# Nanobody variants against a Massilia DUF86 protein

The target is a DUF86 domain-containing protein from Massilia. The site is mostly helical, with adjoining loops, and mixes nonpolar side chains with polar and charged ones.

Target sequence: MSSPVLKAKSRIADALNAVDLVEQRLKNVSQSTLAGESILLDACAYRIGVIGEAISYAKTFAPTVFAKNAPRSFSWDEVVALRNHLYHDYNMVTAQAVLMFAKSLAELRLALANAQGAL

Starting nanobody: QVQLQESGGGLVQPGGSLRLSCAASGRTSSSYAMSWFRQAPGKEREFVAVADLGSSTTFYADSVQGRFTVSRDDAKNTVYLQMNSLKPEDTAVYYCAISPRFNLGNTYDYWGQGTQVTVSA

A model of the two together, with the target as the first chain:
């Protein structure tokens, strides 16, 4: 049975890997290109869901560490909610929404790295 | 219970400018984004721009990048769309909408009634 610290580290690593994959997949991709590439859009949406799920679990194992290392521009709860948006409704994920979230990935990576270092 | 009111539309010549406003009233969550959409006659509604109300983050459709700018006045709960270098293809009814700030789908909680922009000689 892993300790809470080890479980939190594992989930942070999952989130960081998903952040890297979304950034890599969206490099030099315009909104019109992404809107026409349903496989790429779905792959990014899946990894965004992984980010939300991984943070949700990591917070349960290390709540004080996450509270002290929250992003400046948004909350951990807002990122966790991304998972719910992906499973919740009858609307398709849109290219503009994915690209808008992608603009927050640098700050999110920094916050995750800070939380990781504080464990 | 949010009400959105767009204003600032009108008739303008190609190359001209307009500034649209979207004023929000009523109770909003502390974490939302305001978006602009447009719909030309006989076409589907399309995304134009979005401003995150918690940060300076904005995003634009490819067709308006570099010509349109979103900005906001938090004291007035108002978002603006500055439209420069207008083209006839920008002719549409422009709508604002509110959603959670990290909204991945086309689920928008509230919509305004729209303001007409017409670009013609």
């Amino acid at each position: 049975m892993s300790s809470p610290v080890l479980k939190a580290k594992s989930r942070i690593a999952d989130a960081l890997n998903a952040v890297d994959l979304v950034e890599q997949r969206l490099k030099n991709v315009s909104q019109s290109t992404l809107a026409g590439e349903s496989i790429l859009l779905d792959a990014c949406a899946y990894r965004i869901g992984v980010i939300g799920e991984a943070i949700s679990y990591a917070k349960t194992f290390a709540p004080t560490v996450f509270a002290k290392n929250a992003p400046r521009s948004f909350s951990w709860d807002e990122v966790v909610a991304l998972r719910n948006h992906l499973y919740h409704d009858y609307n398709m994920v849109t290219a503009q929404a994915v690209l808008m979230f992608a603009k927050s990935l640098a700050e999110l990576r920094l916050a995750l790295a800070n939380a990781q270092g504080a464990l | 219970q949010v009400q959105l009111q767009e204003s600032g539309g009108g008739l303008v010549q190609p190359g001209g400018s307009l500034r649209l406003s979207c004023a929000a009233s009523g109770r909003t969550s502390s974490s939302y984004a305001m978006s602009w959409f447009r719909q030309a006659p006989g076409k589907e509604r399309e995304f134009v721009a979005v401003a995150d109300l918690g940060s300076s983050t904005t995003f634009y459709a490819d067709s308006v990048q570099g010509r349109f700018t979103v900005s906001r006045d938090d004291a007035k709960n108002t978002v603006y769309l500055q439209m420069n270098s207008l083209k006839p293809e920008d002719t549409a009814v422009y709508y604002c909408a509110i959603s959670p700030r990290f909204n991945l789908g086309n689920t928008y909680d509230y919509w305004g009634q729209g303001t007409q922009v017409t670009v013609s000689a």

All structures and binding effects here are computed, not measured. Residues are numbered sequentially along each chain, without an antibody scheme. Changes are always in the binder, and each variant is made from and compared with the incumbent, the best design so far.

## N103L

Asn103 lies in CDR3, the binder's third hypervariable loop, and its contacts are unknown because the starting design cannot be placed reliably on the target. With leucine there, the variant is predicted to bind better and becomes the incumbent. Leu103 only grazes target Asp89 and Ala97, so direct contact explains little of the gain.

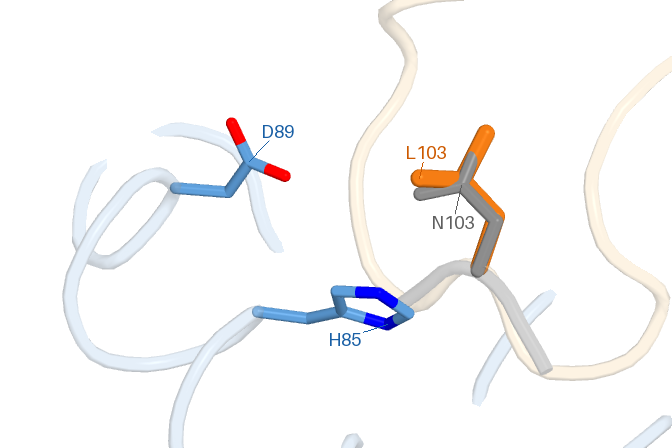
N103L beside target His85 and Asp89, with the old side chain gray, the new one orange and target residues blue. Dashes in these pictures mark polar contacts in a single prediction; a bond that most other predictions lack is treated as absent in the text.

## D52N, G54L and T107N

In CDR2, Asp52 rests against target Met100 and Gly54 skims target Ser73, while Thr107 in CDR3 brushes target Asp89. Together the changes are predicted to diminish binding greatly. No dependable binding mode emerges, and the loss cannot be assigned to one change.

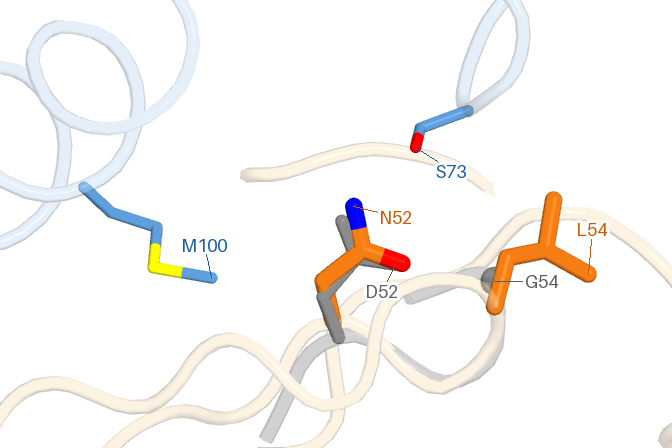
D52N and G54L overlaid on the incumbent's pose, near target Ser73 and Met100.

## D52N, T57I and T107N

The changes at Asp52 and Thr107 recur with one at CDR2 Thr57, which lies against target Met100 and Lys103. This variant is a better predicted binder, and all three changes carry forward. Each position keeps its partners, although framework Asp62 loses a hydrogen bond to the backbone of target Gln31. Isoleucine may suit methionine and the hydrocarbon stem of lysine better than threonine does, but its effect is not isolated.

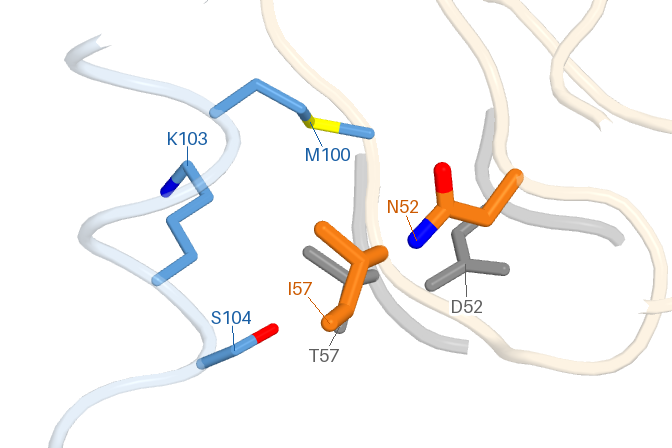
T57I and D52N with target Met100, Lys103 and Ser104.

## I57N, L104F and N107W

Binder Ile57 contacts target Met100 and Lys103, and Asn107 grazes target Asp89. In CDR3, Leu104 nestles among target Ile48, Leu82, Leu86, Ala97 and Val98, its backbone hydrogen-bonded to that of target Thr94. The variant is predicted to bind worse.

Asn57 retains only target Met100, while Phe104 moves to target Gln96, Ala97 and Met100 and loses the backbone bond. Trp107 gains packing with target Asp89 and Met92, as does Leu103 with target His85, but this apparently does not repay leaving the nonpolar pocket.

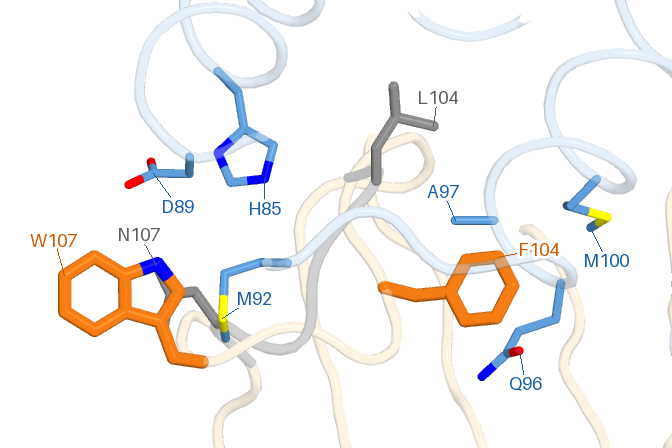
L104F and N107W in the new pose, with target His85, Asp89, Met92, Gln96, Ala97 and Met100.

## G54L

Gly54 in CDR2 has no consistent target partner in the incumbent. Leucine alone makes a far poorer predicted binder, with no reliable placement. The contacts do not explain this; in this setting, the loop may need glycine's flexibility or small size.

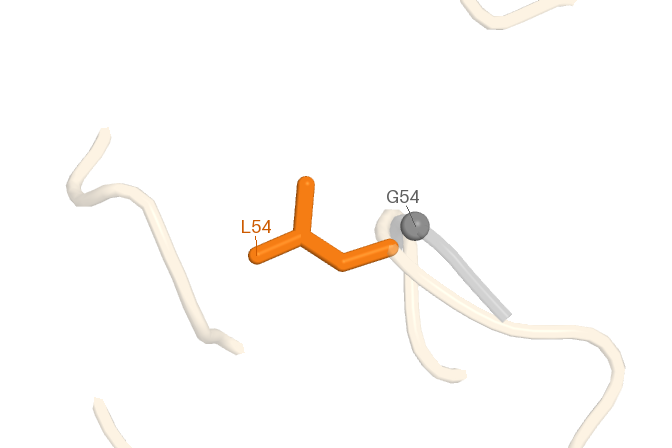
G54L overlaid on the incumbent's pose, with no target residue near enough to draw.

## F59P, L103F and G105A

Phe59 in CDR2 lies across target Gln31, Gln96, Leu99 and Lys103. In CDR3, Leu103 lightly meets target Asp89 and Ala97, and Gly105 skims target Met92, Val93, Thr94 and Ala97. The combination is predicted to bind far worse and yields no trustworthy complex. Proline removes an aromatic surface and a backbone hydrogen-bond donor, a plausible cause, though the other changes may contribute.

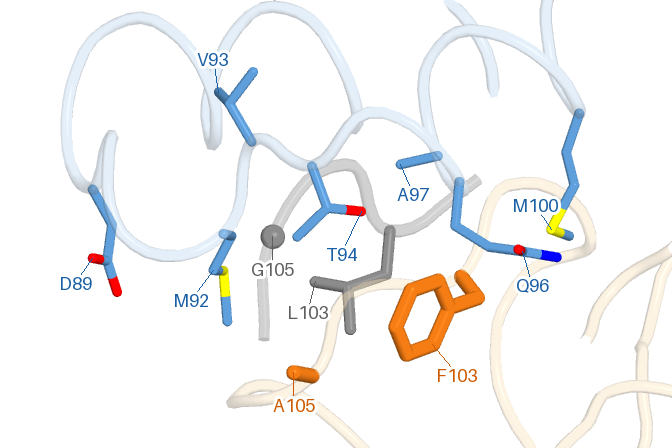
L103F and G105A near target Asp89, Met92, Val93, Thr94 and Ala97.

## F102L, N106I and Y108K

All three positions are in CDR3. Phe102 sits among target Phe74, Glu78, Val79, Leu82, Phe101 and Ser104. Asn106 lies against target Met92, bonding backbone to backbone, and Tyr108 brushes target Gln96. These changes are predicted to diminish binding sharply, and the placement becomes uncertain. Losing the well-surrounded Phe102 ring is a likely contributor.

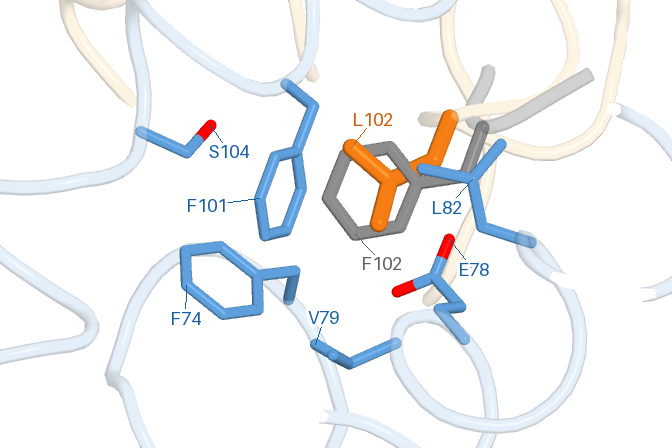
F102L among target Phe74, Glu78, Val79, Leu82, Phe101 and Ser104.

## L104Q

Binder Leu104 occupies the pocket around target Ile48, Leu82 and Leu86. With glutamine, the variant is predicted to bind far worse and has no convincing pose. The side chains are similar in size, so the likely cost is burying a polar amide among hydrocarbon groups that cannot hydrogen-bond with it.

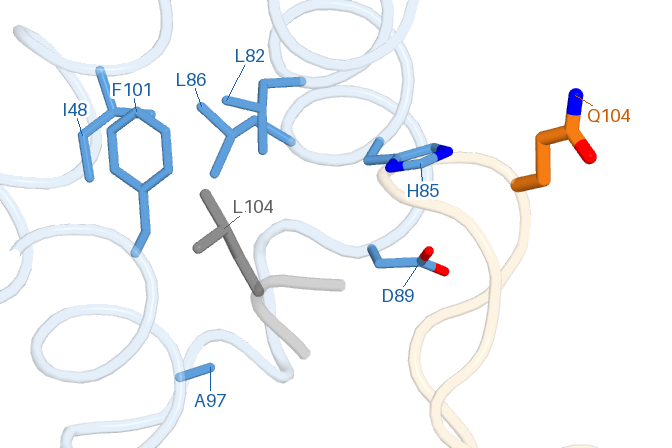
L104Q overlaid on the incumbent's pose, near target Ile48, Leu82, Leu86 and Ala97.

## F59N

Binder Phe59 spans target Gln31, Gln96, Leu99 and Lys103. Asparagine gives a far poorer predicted binder whose contacts cannot be assigned. A short amide probably cannot replace a broad ring covering leucine and the stems of long polar side chains.

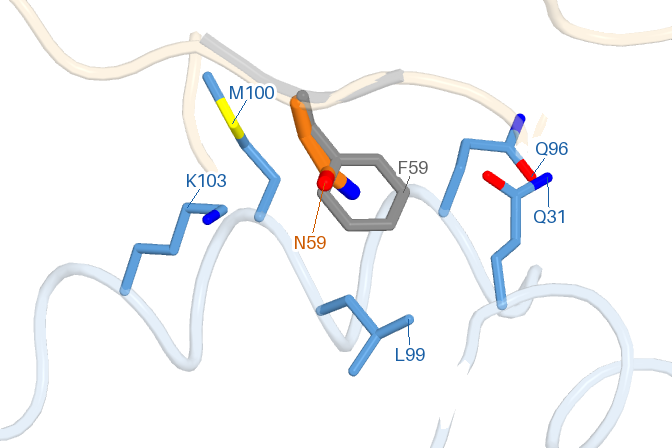
F59N with target Gln31, Gln96, Leu99, Met100 and Lys103.

## S31T, A51M and N107S

Ser31 in CDR1, Ala51 in CDR2 and Asn107 in CDR3 make glancing contact with target Glu78, Met100 and Asp89, respectively. Predicted binding is essentially unchanged, so the incumbent stays.

The binder nevertheless moves. Thr31 meets target Ser73 and Phe74, Met51 has no regular partner, and Ser107 grazes target His85. Binder Ser30 and Asn52 gain hydrogen bonds to target Arg72 and Ser73, respectively, while Asn52 and Ile57 leave target Met100 and Asp62 loses its bond to target Ser30. Gains and losses seem to cancel.

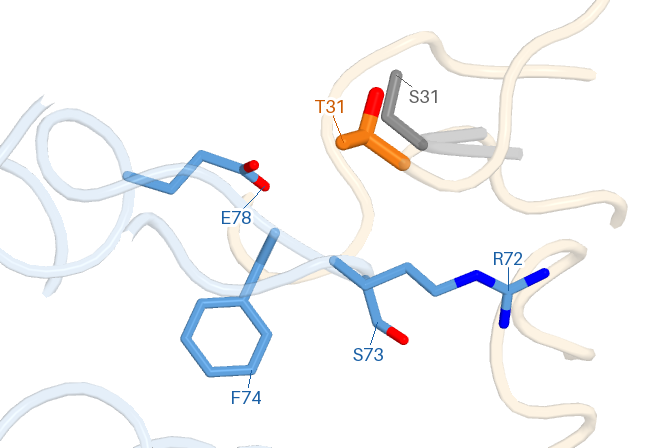
S31T in the new pose, with target Arg72, Ser73, Phe74 and Glu78.

## I57L, F59M and L104Q

Binder Ile57 and Phe59 cover the surface around target Lys103, and Leu104 fills the pocket by target Leu82. The variant is predicted to bind far worse, without a dependable pose. L104Q alone is already very costly, so this says little about the CDR2 changes.

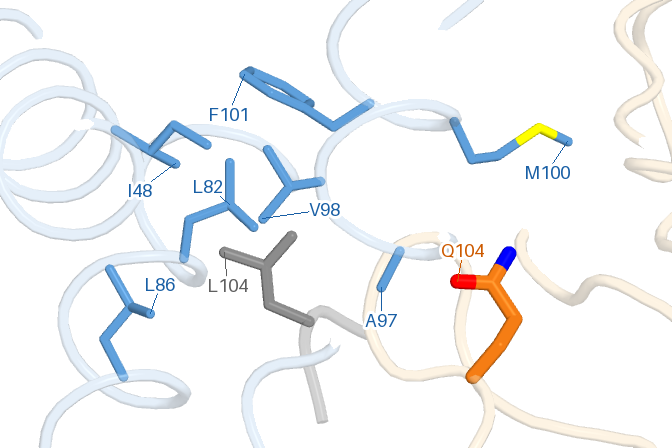
L104Q overlaid on the incumbent's pose, among target Ile48, Leu82, Leu86, Ala97 and Val98.

## F102L

Binder Phe102, whose neighbors include target Phe74 and Phe101, now changes alone. Leucine is predicted to diminish binding greatly, and the complex is no longer modelled with confidence. Nonpolar character appears insufficient here; the ring's size and flat face probably matter beside the target's aromatics.

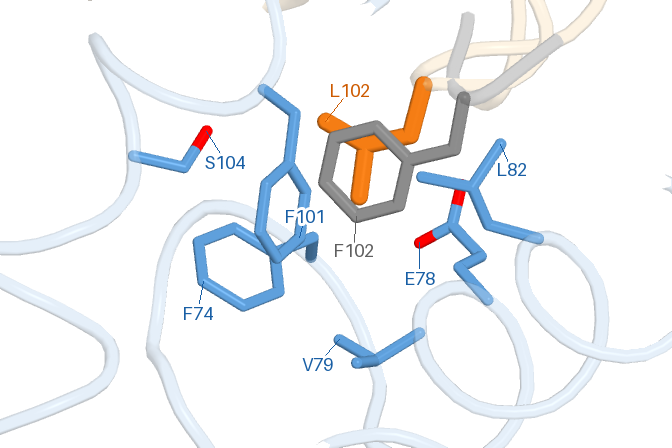
F102L with target Phe74, Glu78, Val79, Leu82, Phe101 and Ser104.

## L104F

Binder Leu104 combines pocket packing with a backbone hydrogen bond to target Thr94. Phenylalanine alone makes a poorer predicted binder. The ring keeps leucine's packing partners and adds target Val93 and Phe101, but the hydrogen bond disappears. Its bulk may displace the backbone, so wider contact need not mean a better fit.

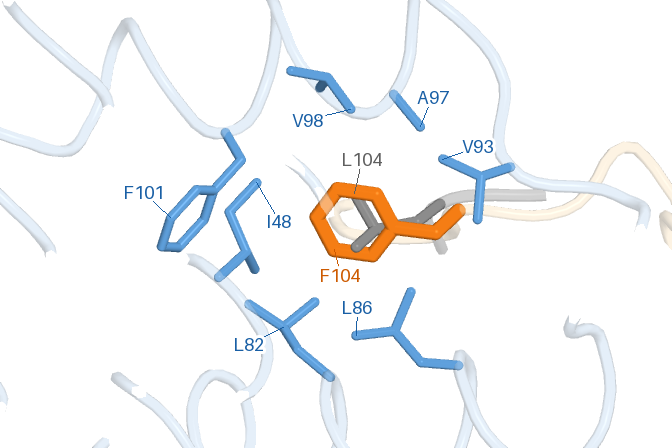
L104F among target Ile48, Leu82, Leu86, Val93, Ala97, Val98 and Phe101.

## L103F, L104I and Y108F

Binder Leu103 skims target Asp89 and Ala97, Leu104 holds the pocket, and Tyr108 brushes target Gln96. The variant is predicted to bind about as well as the incumbent and is not kept.

Phe103 settles against target Ala97 and Met100, Phe108 has no consistent contact, and Asn106 gains a hydrogen bond to target Gln96. Ile104 meets target Leu82, His85, Leu86 and Val93 and preserves backbone bonding to Thr94. Another aliphatic side chain of leucine's size thus seems acceptable, at least in this combination.

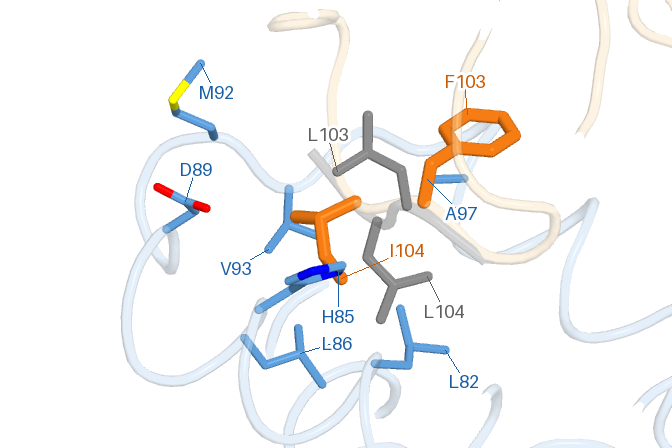
L104I and L103F near target Leu82, His85, Leu86, Val93 and Ala97.

## F59R, L103M and L104D

Binder Phe59 covers the patch around target Leu99, Leu103 grazes target Asp89 and Ala97, and Leu104 is in the pocket. The result is a far poorer predicted binder that cannot be placed reliably. Charge at two packing positions is the likely cause, since burying aspartate is especially costly, though the effects are not separated.

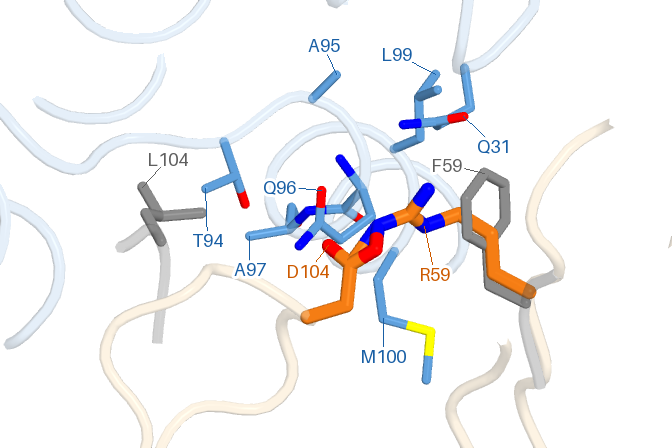
L104D and F59R overlaid on the incumbent's pose, near target Gln31, Thr94, Gln96, Ala97 and Leu99.

## G54L, R101G and G105P

Binder Gly54 has no regular partner, and Gly105 skims target Met92, Val93, Thr94 and Ala97. Arg101 in CDR3 forms a salt bridge with target Glu78, rests on target Phe74 and hydrogen-bonds to the backbone of target Ser73. The changes are predicted to boost binding greatly, and this variant becomes the incumbent.

The binder repositions, bringing Pro105 against target His85 and Ala97, while Gly101 only brushes target Glu78. The Leu54 backbone bonds to target Arg72, Asn52 bonds to the backbone of target Ser73, and CDR1 Tyr32 meets target Ser73 and Phe74. Asn52 and Ile57 leave target Met100, and Ile57 also leaves target Lys103.

Removing arginine and adding a rigid proline may reshape CDR3 and permit a pose that accommodates Leu54, which is harmful alone. No single change can take the credit.

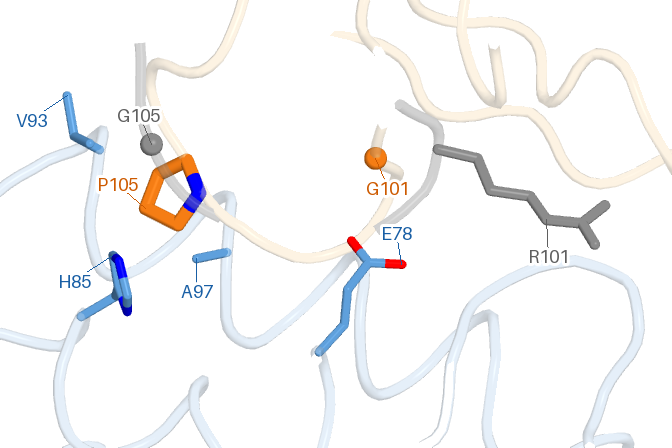
G105P and R101G in the new pose, with target Glu78, His85, Val93 and Ala97.

## L54K

Binder Leu54 engages target Arg72 through a backbone hydrogen bond. The lysine variant is predicted to bind better and takes over as incumbent. Lys54 lies against target Arg72 in place of that bond, and the Leu104 backbone gains a hydrogen bond to target Glu78. Lysine and arginine are both positive, so attraction between their charges is no explanation; a small adjustment in fit may be responsible.

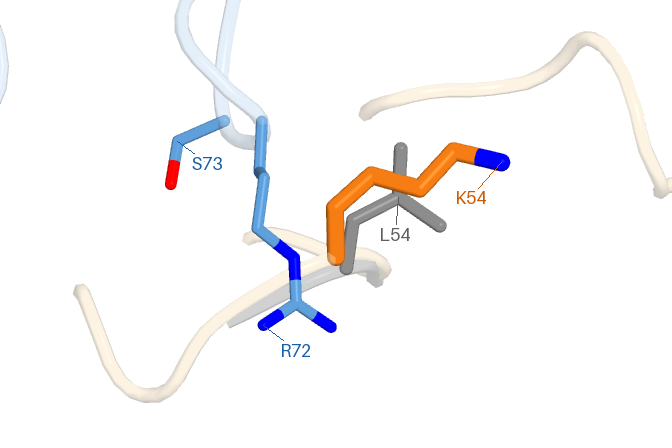
L54K beside target Arg72 and Ser73.

## D52N, G54K, T57I, R101G, N103L, G105P and T107N together

The last incumbent carries these changes and is the best design overall. It is predicted to bind far better than the start, with a confidently modelled interface.

Final sequence: QVQLQESGGGLVQPGGSLRLSCAASGRTSSSYAMSWFRQAPGKEREFVAVANLKSSITFYADSVQGRFTVSRDDAKNTVYLQMNSLKPEDTAVYYCAISPGFLLPNNYDYWGQGTQVTVSA

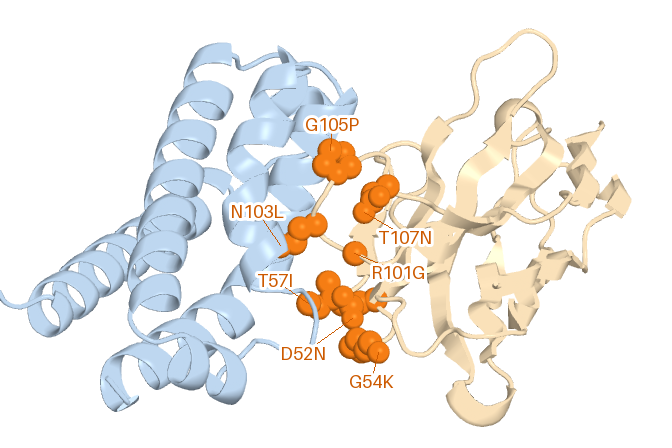
The final complex, with the target pale blue, the binder pale orange and side chains that differ from the start as orange spheres.

## What this target wants

The predictions favor a nonpolar CDR3 tip whose backbone can hydrogen-bond to target Glu78, as binder residues 102 to 104 do in the final pose. There, Phe102 lies on target Met100, Leu103 against target Phe74 and Phe101, Leu104 against target Ala81, Leu82 and His85, and Pro105 on target His85 and Ala97. Glycine at 101 and proline at 105 are supported only as part of a combination.

Binder Phe59 covers target Gln96, Leu99, Met100 and Lys103, assisted by binder Phe47 and Val50. Binder Tyr32, Asn52, Lys54 and Ser55 engage the target loop from Arg72 to Phe74, with lysine favored over leucine at 54. Framework Asp62 hydrogen-bonds to target Gln31 and Ser32.

The favored side chains are phenylalanine at binder positions 59 and 102, leucine over asparagine at 103, and a leucine-sized aliphatic at 104. The predictions disfavor a small polar residue at 59, leucine at 102, and a polar, aromatic or probably charged residue at 104. These comparisons precede the repositioning, so they may not all hold in the final pose.